User: What is the target?

Expert: It is an archaeal PadR family transcriptional regulator, possibly just one domain of it.

User: Here are the sequences.

Target: MRGFLSFLILWLLNKKPMNGAELASEIEKRKGFRPNPGTIYPALKELTIKKVIIIKAGNGNRKIYTITPNGKEELEIAKAIFLKTFYDVISK

Starting nanobody: QVQLVESGGGLVQAGGSLRLSCAASGSTLSKYDIGWYRQAPGKQRDFLAVITDVGVATYADSVKGRFTISRDNAKNTAYLQMNSLKVEDTAVYYCAAFRVSGDRVRYWGQGTQVTVSS

Modelled complex:
Amino acid sequence: MRGFLSFLILWLLNKKPMNGAELASEIEKRKGFRPNPGTIYPALKELTIKKVIIIKAGNGNRKIYTITPNGKEELEIAKAIFLKTFYDVISK
Amino acid sequence: QVQLVESGGGLVQAGGSLRLSCAASGSTLSKYDIGWYRQAPGKQRDFLAVITDVGVATYADSVKGRFTISRDNAKNTAYLQMNSLKVEDTAVYYCAAFRVSGDRVRYWGQGTQVTVSS
């Protein structure tokens, strides 16, 4: 999984399906800075290629992203790695 | 500027098949995610399928197993193969091009009528 941004995207989509703008807003609430389209959409594309997320059908003219079962498994692995890394950084 | 033109619609009996084409001009489709939608009279436009710029396809539950989206970047065209057609599939079918770096459809086709008779 590429970086902290991809982790946050998976974590947020595990809560509910969202489009790119909604994801950018939720990330901004947590990081204090909104990821720009040149950052968030390449991350969404990579996650889609890996089949950890999919574009789900919507009524309107917008792409909605949804986590897949493989994505949930990858999220659990990433949570374990993040926790180990985070405690190492903070405890020193 | 991209123009999208659907073709291949028409009248078909239930259980039959049609292949819709979405030809692009003005720019290459290779830089877009391509979707298919439909709209029956008095109803909202429904999402059917999308294929990403790298070929990953996703389908609405209502058409999964019956419809197949594909693309041929050399011909600058996307396709919707529709099998086991039902009367409720009667609608105007639209193709759409999505910005890879955005959420919204950037270009819509003008639509092609599909009528399924029993």

Where is the site?

Expert: It spans a helix running through the target's Tyr41 to Ile49, two strands including Ile55 and Lys63, and the loop between those strands. Numbering is sequential along each chain, without an antibody scheme. All structures and binding outcomes here are computed, not measured.

User: The binder's Asp53 in CDR2 and Asp103 in CDR3 have no steady target contacts. Would D53G/D103Y make it a poorer binder?

Expert: Yes, a far poorer one by prediction. No reliable pose emerges, so neither edit can be singled out.

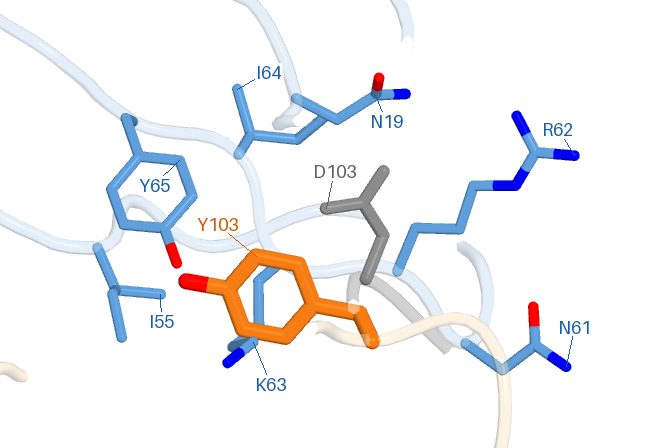
D103Y overlaid on the earlier pose near the target's Arg62 and Lys63, with the old side chain gray, the new one orange and target residues blue. Dashes in these pictures mark polar contacts in a single prediction; some don't hold up in repeat predictions, and the text doesn't count them.

User: Is S101T/G102P likely to be harmful? Neither CDR3 residue touches the target consistently.

Expert: Yes, likely harmful, and the pose is uncertain. Proline restricts the backbone and removes an amide hydrogen, which may not suit this loop.

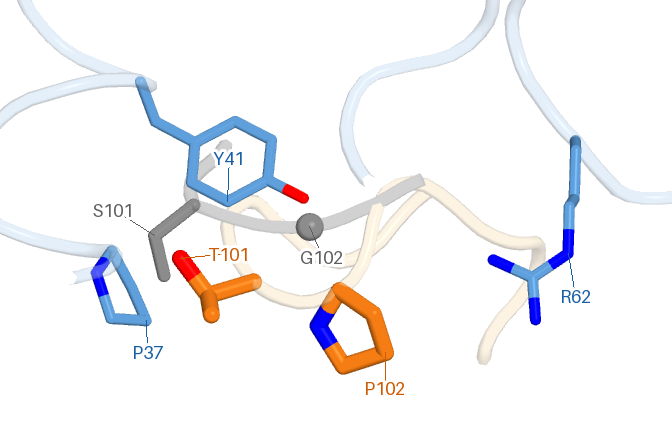
S101T/G102P near the target's Pro37, Tyr41 and Arg62.

User: Does T58N/G102D/R104D raise, lower or preserve binding? Thr58 in CDR2 and both CDR3 residues lack stable contacts.

Expert: It sharply lowers predicted binding. Although the site is rich in positive charge, this more acidic candidate finds no dependable pose.

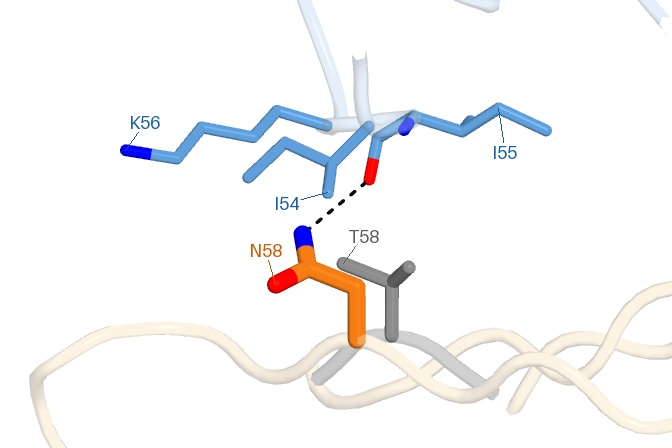
T58N beside the target's Ile54, Ile55 and Lys56.

User: Any penalty from F98K/S101V/D103L, at three CDR3 positions without lasting contacts?

Expert: Yes, a large predicted penalty. The pose is unresolved, leaving no contacts to explain it.

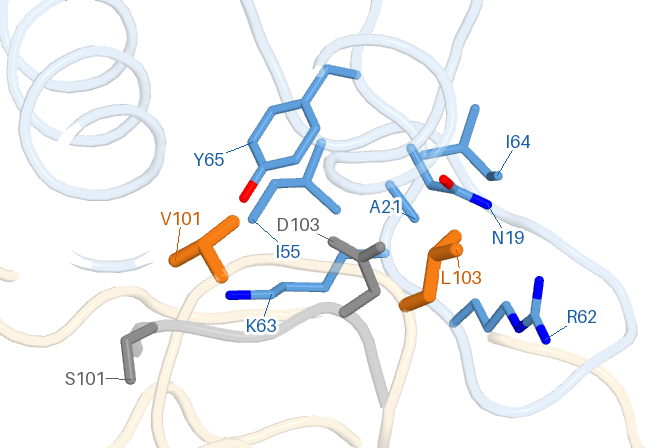
D103L and S101V overlaid on the earlier pose near the target's Arg62, Lys63 and Tyr65.

User: I need something at least as good as the best design so far. Does D33E/F98L/R104N clear that bar? Asp33 in CDR1, like the other two, has no steady contact.

Expert: It roughly matches it in the predictions. Glu33 forms a salt bridge with the target's Lys63, Leu98 rests against that lysine, and Asn104 grazes Asn61 and Arg62. The binder's Phe47 also meets Lys56, and Val100 gains a backbone hydrogen bond to Lys63. These contacts bring no clear advantage, so the starting design stays.

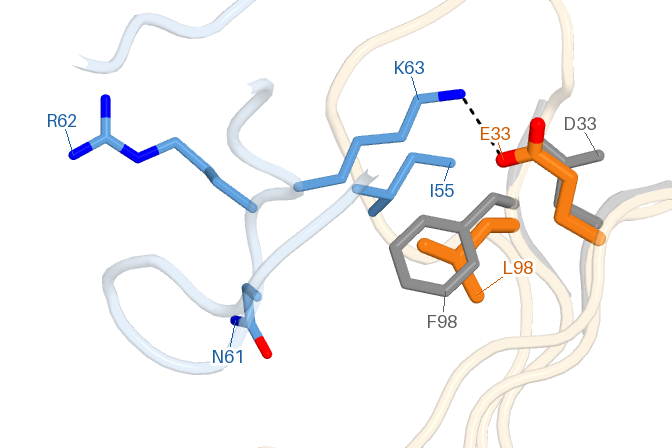
D33E/F98L near the target's Ile55, Arg62 and Lys63.

User: Suppose D33Y alone replaces that unengaged aspartate. Is the binder poorer?

Expert: Yes, it is predicted to be poorer. Tyrosine trades a negative charge for a bulky ring, but without a trustworthy pose the cause is unclear.

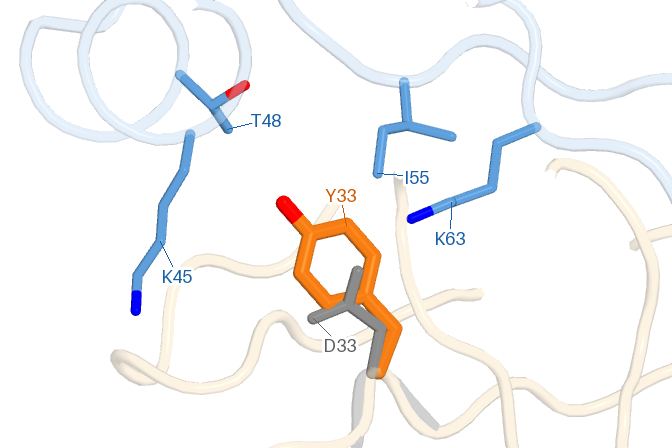
D33Y overlaid on the earlier pose near the target's Lys45, Thr48 and Lys63.

User: Is D53S/F98I likely to hurt? Neither original residue holds a contact.

Expert: Yes, it likely hurts. The candidate has no convincing pose, and the two edits cannot be separated.

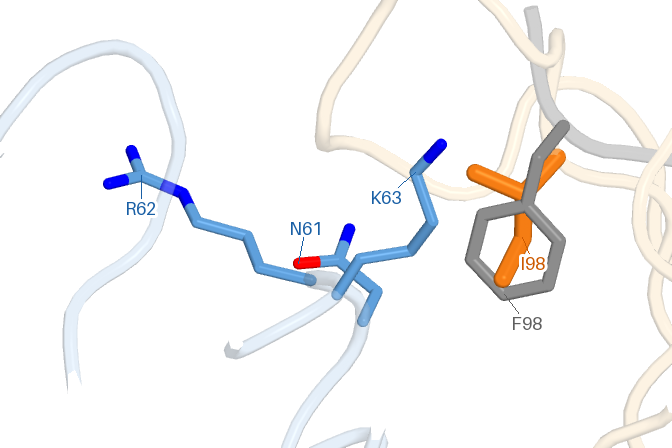
F98I near the target's Asn61, Arg62 and Lys63.

User: Does D53G/D103E/R104K, again at positions without firm contacts, raise, lower or preserve binding?

Expert: It lowers predicted binding greatly, with no settled pose. Every candidate that removes Asp53 has fared worse, hinting that it matters, though each carries other edits.

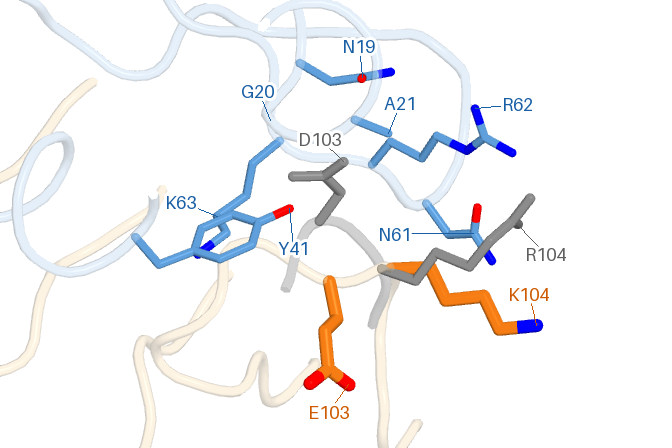
D103E/R104K overlaid on the earlier pose near the target's Tyr41, Arg62 and Lys63.

User: Any penalty from T58S? Thr58 has no consistent partner on the target.

Expert: None; it's a predicted bonus, and this becomes the best design so far. Ser58 hydrogen-bonds to the backbone of the target's Ile55. The binder's Val56 now lies against Thr48, Asp103 against Arg62, and Val100 makes a backbone hydrogen bond to Lys63. Dropping a methyl while keeping the hydroxyl probably lets the binder sit closer to the strand.

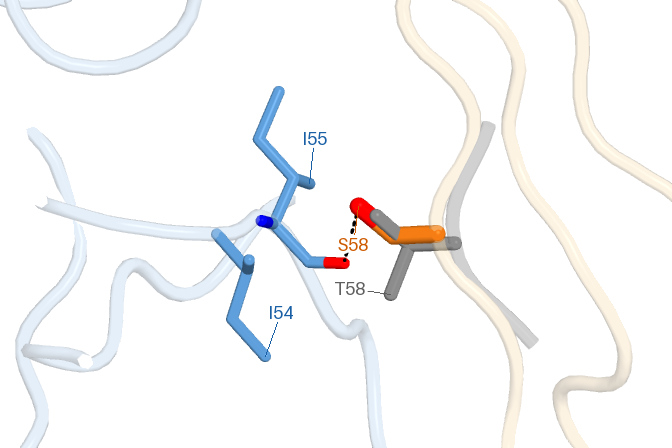
T58S beside the target's Ile54 and Ile55.

User: Does S58L/R99N/R104I at least match that design? Ser58 bonds to Ile55, Arg99 has a backbone hydrogen bond to Lys63, and Arg104 lies against the target's like-charged Arg62.

Expert: No, it is predicted to fall far short, and the pose becomes uncertain. Leucine adds bulk and lacks serine's hydroxyl, a plausible cause, but the other edits may contribute.

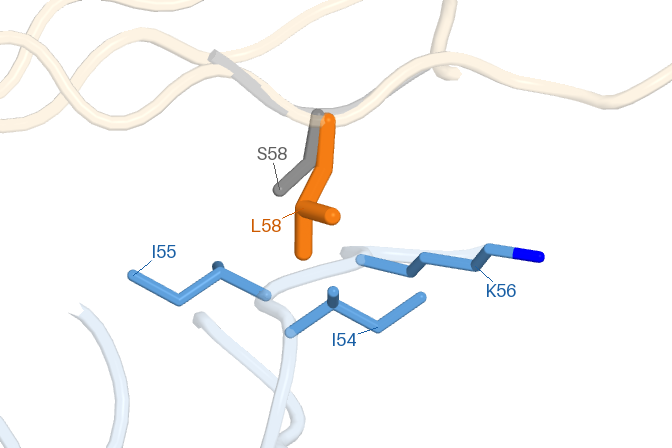
S58L overlaid on the earlier pose beside the target's Ile54, Ile55 and Lys56.

User: Would R99L/S101Y make a poorer binder? Arg99 has that backbone bond, and Ser101 touches the target's Tyr41.

Expert: No, a better one by prediction, and both edits carry forward. Leu99 keeps the bond to Lys63, while Tyr101 covers Pro42 as well as Tyr41. Wider packing could help, as could shedding positive charge near a basic site; neither edit is isolated.

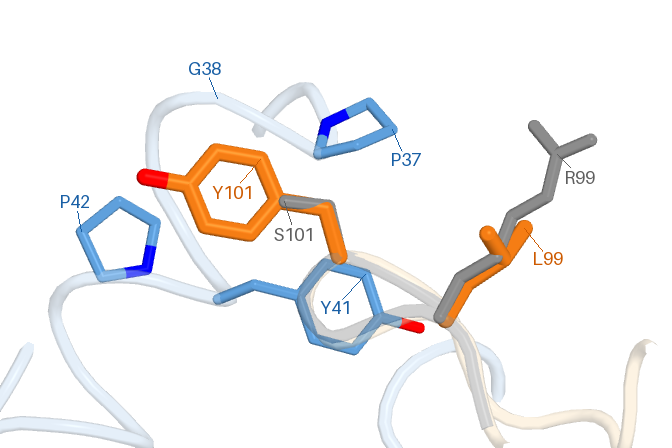
S101Y/R99L near the target's Pro37, Tyr41 and Pro42.

User: Is V56F/G102F likely to be harmful? Val56 contacts the target's Thr48, and Gly102 has a backbone hydrogen bond to Lys63.

Expert: Yes, likely very harmful. Phe56 lies against Ile49 and Lys51 instead, and Phe102 keeps the bond. The contacts don't explain the loss, though two large rings may be hard to accommodate.

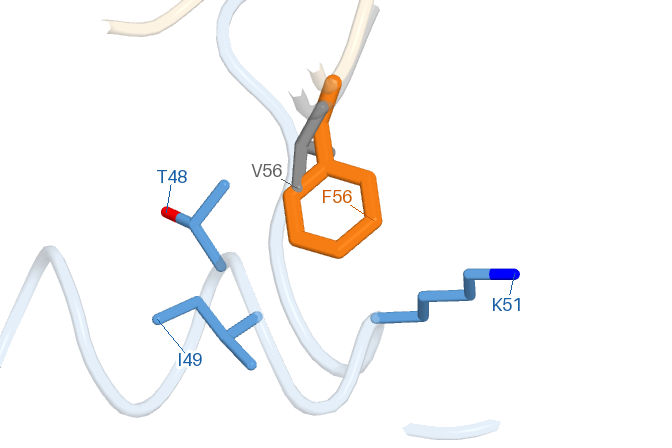
V56F near the target's Thr48, Ile49 and Lys51.

User: Does V105H raise, lower or preserve binding? Val105 in CDR3 rests on the target's Asn61, and their backbones are hydrogen-bonded.

Expert: It lowers predicted binding markedly. His105 keeps no steady contact, and the binder adopts a different pose. Valine favors an extended backbone, so it probably supports that pairing better than the larger, polar histidine.

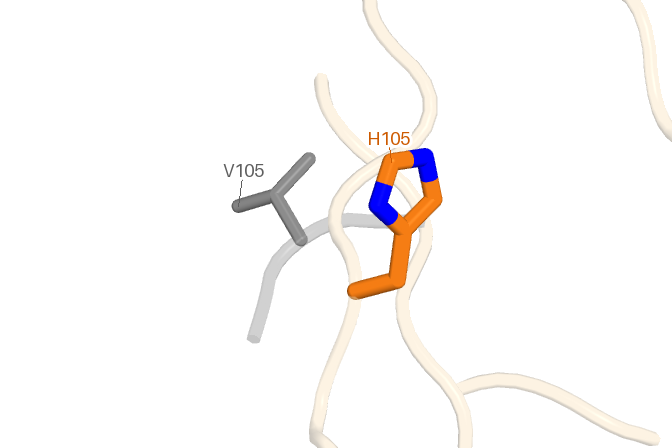
Close-up of V105H, with the old binder overlaid on the new pose.

User: Any penalty from L99W? Leu99's contact is the backbone bond to Lys63.

Expert: None predicted, and no bonus either, so Leu99 stays. Trp99 only brushes Lys63, and hydrogen bonds from the binder's Tyr37 to Gly60 and Val100 to Lys63 disappear. The large ring seems to find little to pack against.

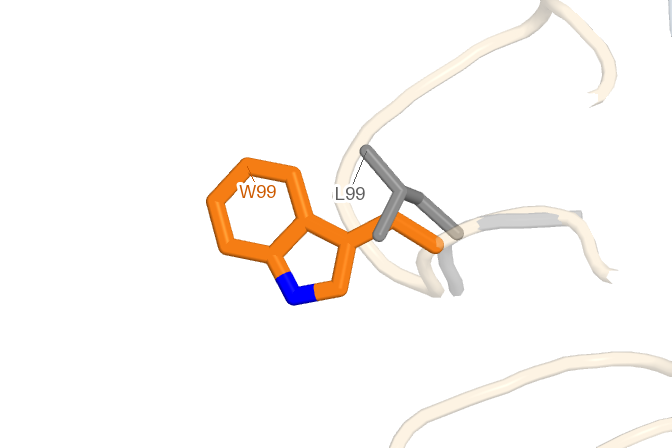
Close-up of L99W.

User: Does D33Y/Y101S/R106D at least equal the best design so far? Asp33 now forms a salt bridge with Lys63, Tyr101 covers Tyr41 and Pro42, and Arg106 in CDR3 has no steady contact.

Expert: Yes, it is predicted to surpass it, and all three edits carry forward. Tyr33 packs against the target's Thr48 and hydrogen-bonds to it. The restored Ser101 touches Tyr41 and makes a backbone hydrogen bond to Lys63, while Asp106 remains unengaged.

The pose shifts. In the binder's framework, Tyr37 moves its hydrogen bond from the backbone of Gly60 to that of Ala57, and Arg45 bonds to the backbones of Gly58 and Gly60. Phe47 loses contact with Ala57, and Val50 with Ile55. No edit can take sole credit, and since D33Y alone fares worse in the starting design, its value probably depends on context.

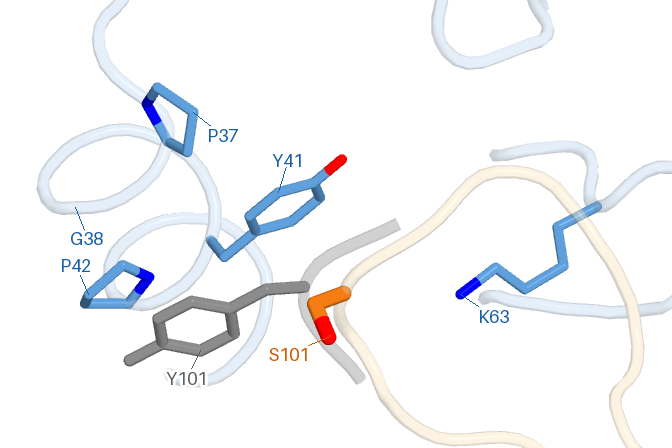
Y101S near the target's Tyr41, Pro42 and Lys63.

User: Suppose F98R is present. Phe98 packs against the target's Ile55 and Lys63; does the binder become poorer?

Expert: Yes, far poorer by prediction. The pose changes, and Arg98 ends up against Ile77. A positive side chain probably suits neither hydrophobic Ile55 nor like-charged Lys63.

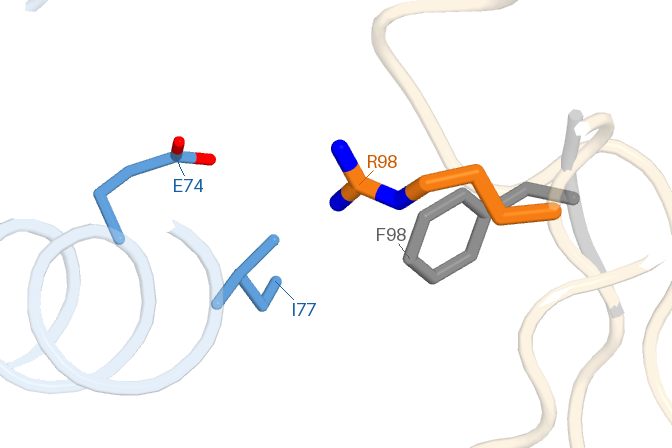
F98R near the target's Glu74 and Ile77, with the old binder overlaid on the new pose.

User: Is T52S likely to do harm? Thr52 in CDR2 just grazes the target's Thr48.

Expert: Yes, considerable harm is predicted, and no reliable pose remains. So light a contact doesn't explain that; threonine's methyl may help shape CDR2.

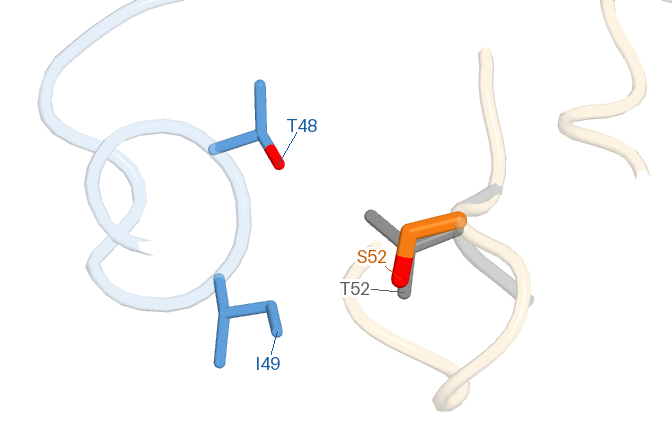
T52S overlaid on the earlier pose near the target's Thr48 and Ile49.

User: Does S58N raise, lower or preserve binding? Ser58 now sits against the target's Ile54.

Expert: It lowers predicted binding steeply. Asn58 still touches Ile54, and the binder's Asp103 gains a hydrogen bond to Tyr41, but Tyr33 loses its bond to Thr48. The larger side chain may unsettle a snug fit, consistent with serine also beating threonine.

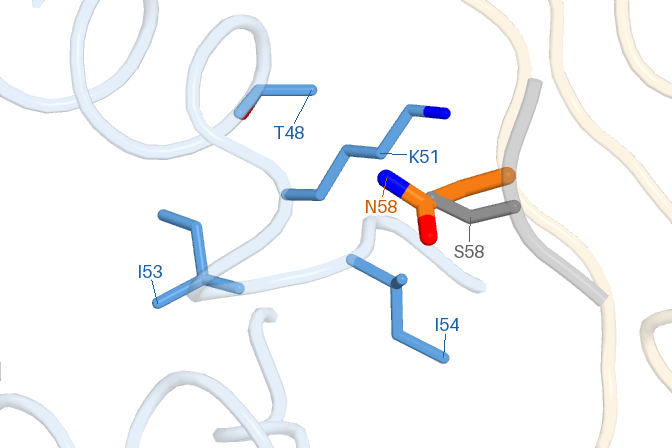
S58N near the target's Thr48, Lys51 and Ile54.

User: Which design is best overall?

Expert: The one carrying D33Y/T58S/R99L/R106D. It is predicted to bind far better than the start, with a confidently modelled interface.

Final sequence: QVQLVESGGGLVQAGGSLRLSCAASGSTLSKYYIGWYRQAPGKQRDFLAVITDVGVASYADSVKGRFTISRDNAKNTAYLQMNSLKVEDTAVYYCAAFLVSGDRVDYWGQGTQVTVSS

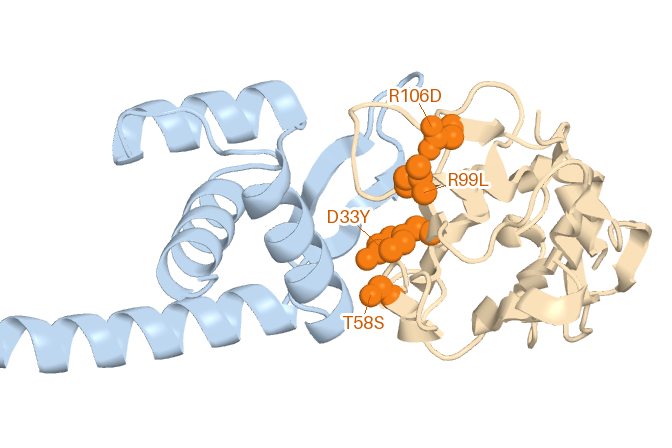
The final complex, with the target pale blue, the binder pale orange and side chains that differ from the start as orange spheres.

User: What does this target want from a binder?

Expert: The predictions favor a CDR3 that hydrogen-bonds through its backbone, with residues 99 to 103 engaging the target's Lys63 and Val105 pairing with Asn61. They favor hydrophobic Phe98 against Ile55 and Lys63, while position 99 accepts leucine or tryptophan.

Along the target's helix, the favored design sets Val100 and Ser101 against Tyr41, acidic Asp53 against Lys45, Tyr33 against Thr48, and compact Val54 and Val56 against Ile49. A small serine at 58 fits beside Ile54. The framework contributes too, with Tyr37, Arg45, Phe47 and Trp108 contacting the stretch from Ile54 to Asn61.

The clearest things to avoid are arginine at 98, histidine at 105, asparagine at 58 and trimming Thr52 to serine. Replacing Asp53 or Gly102, or enlarging Val56, also looks unfavorable, though that evidence comes only from combined edits.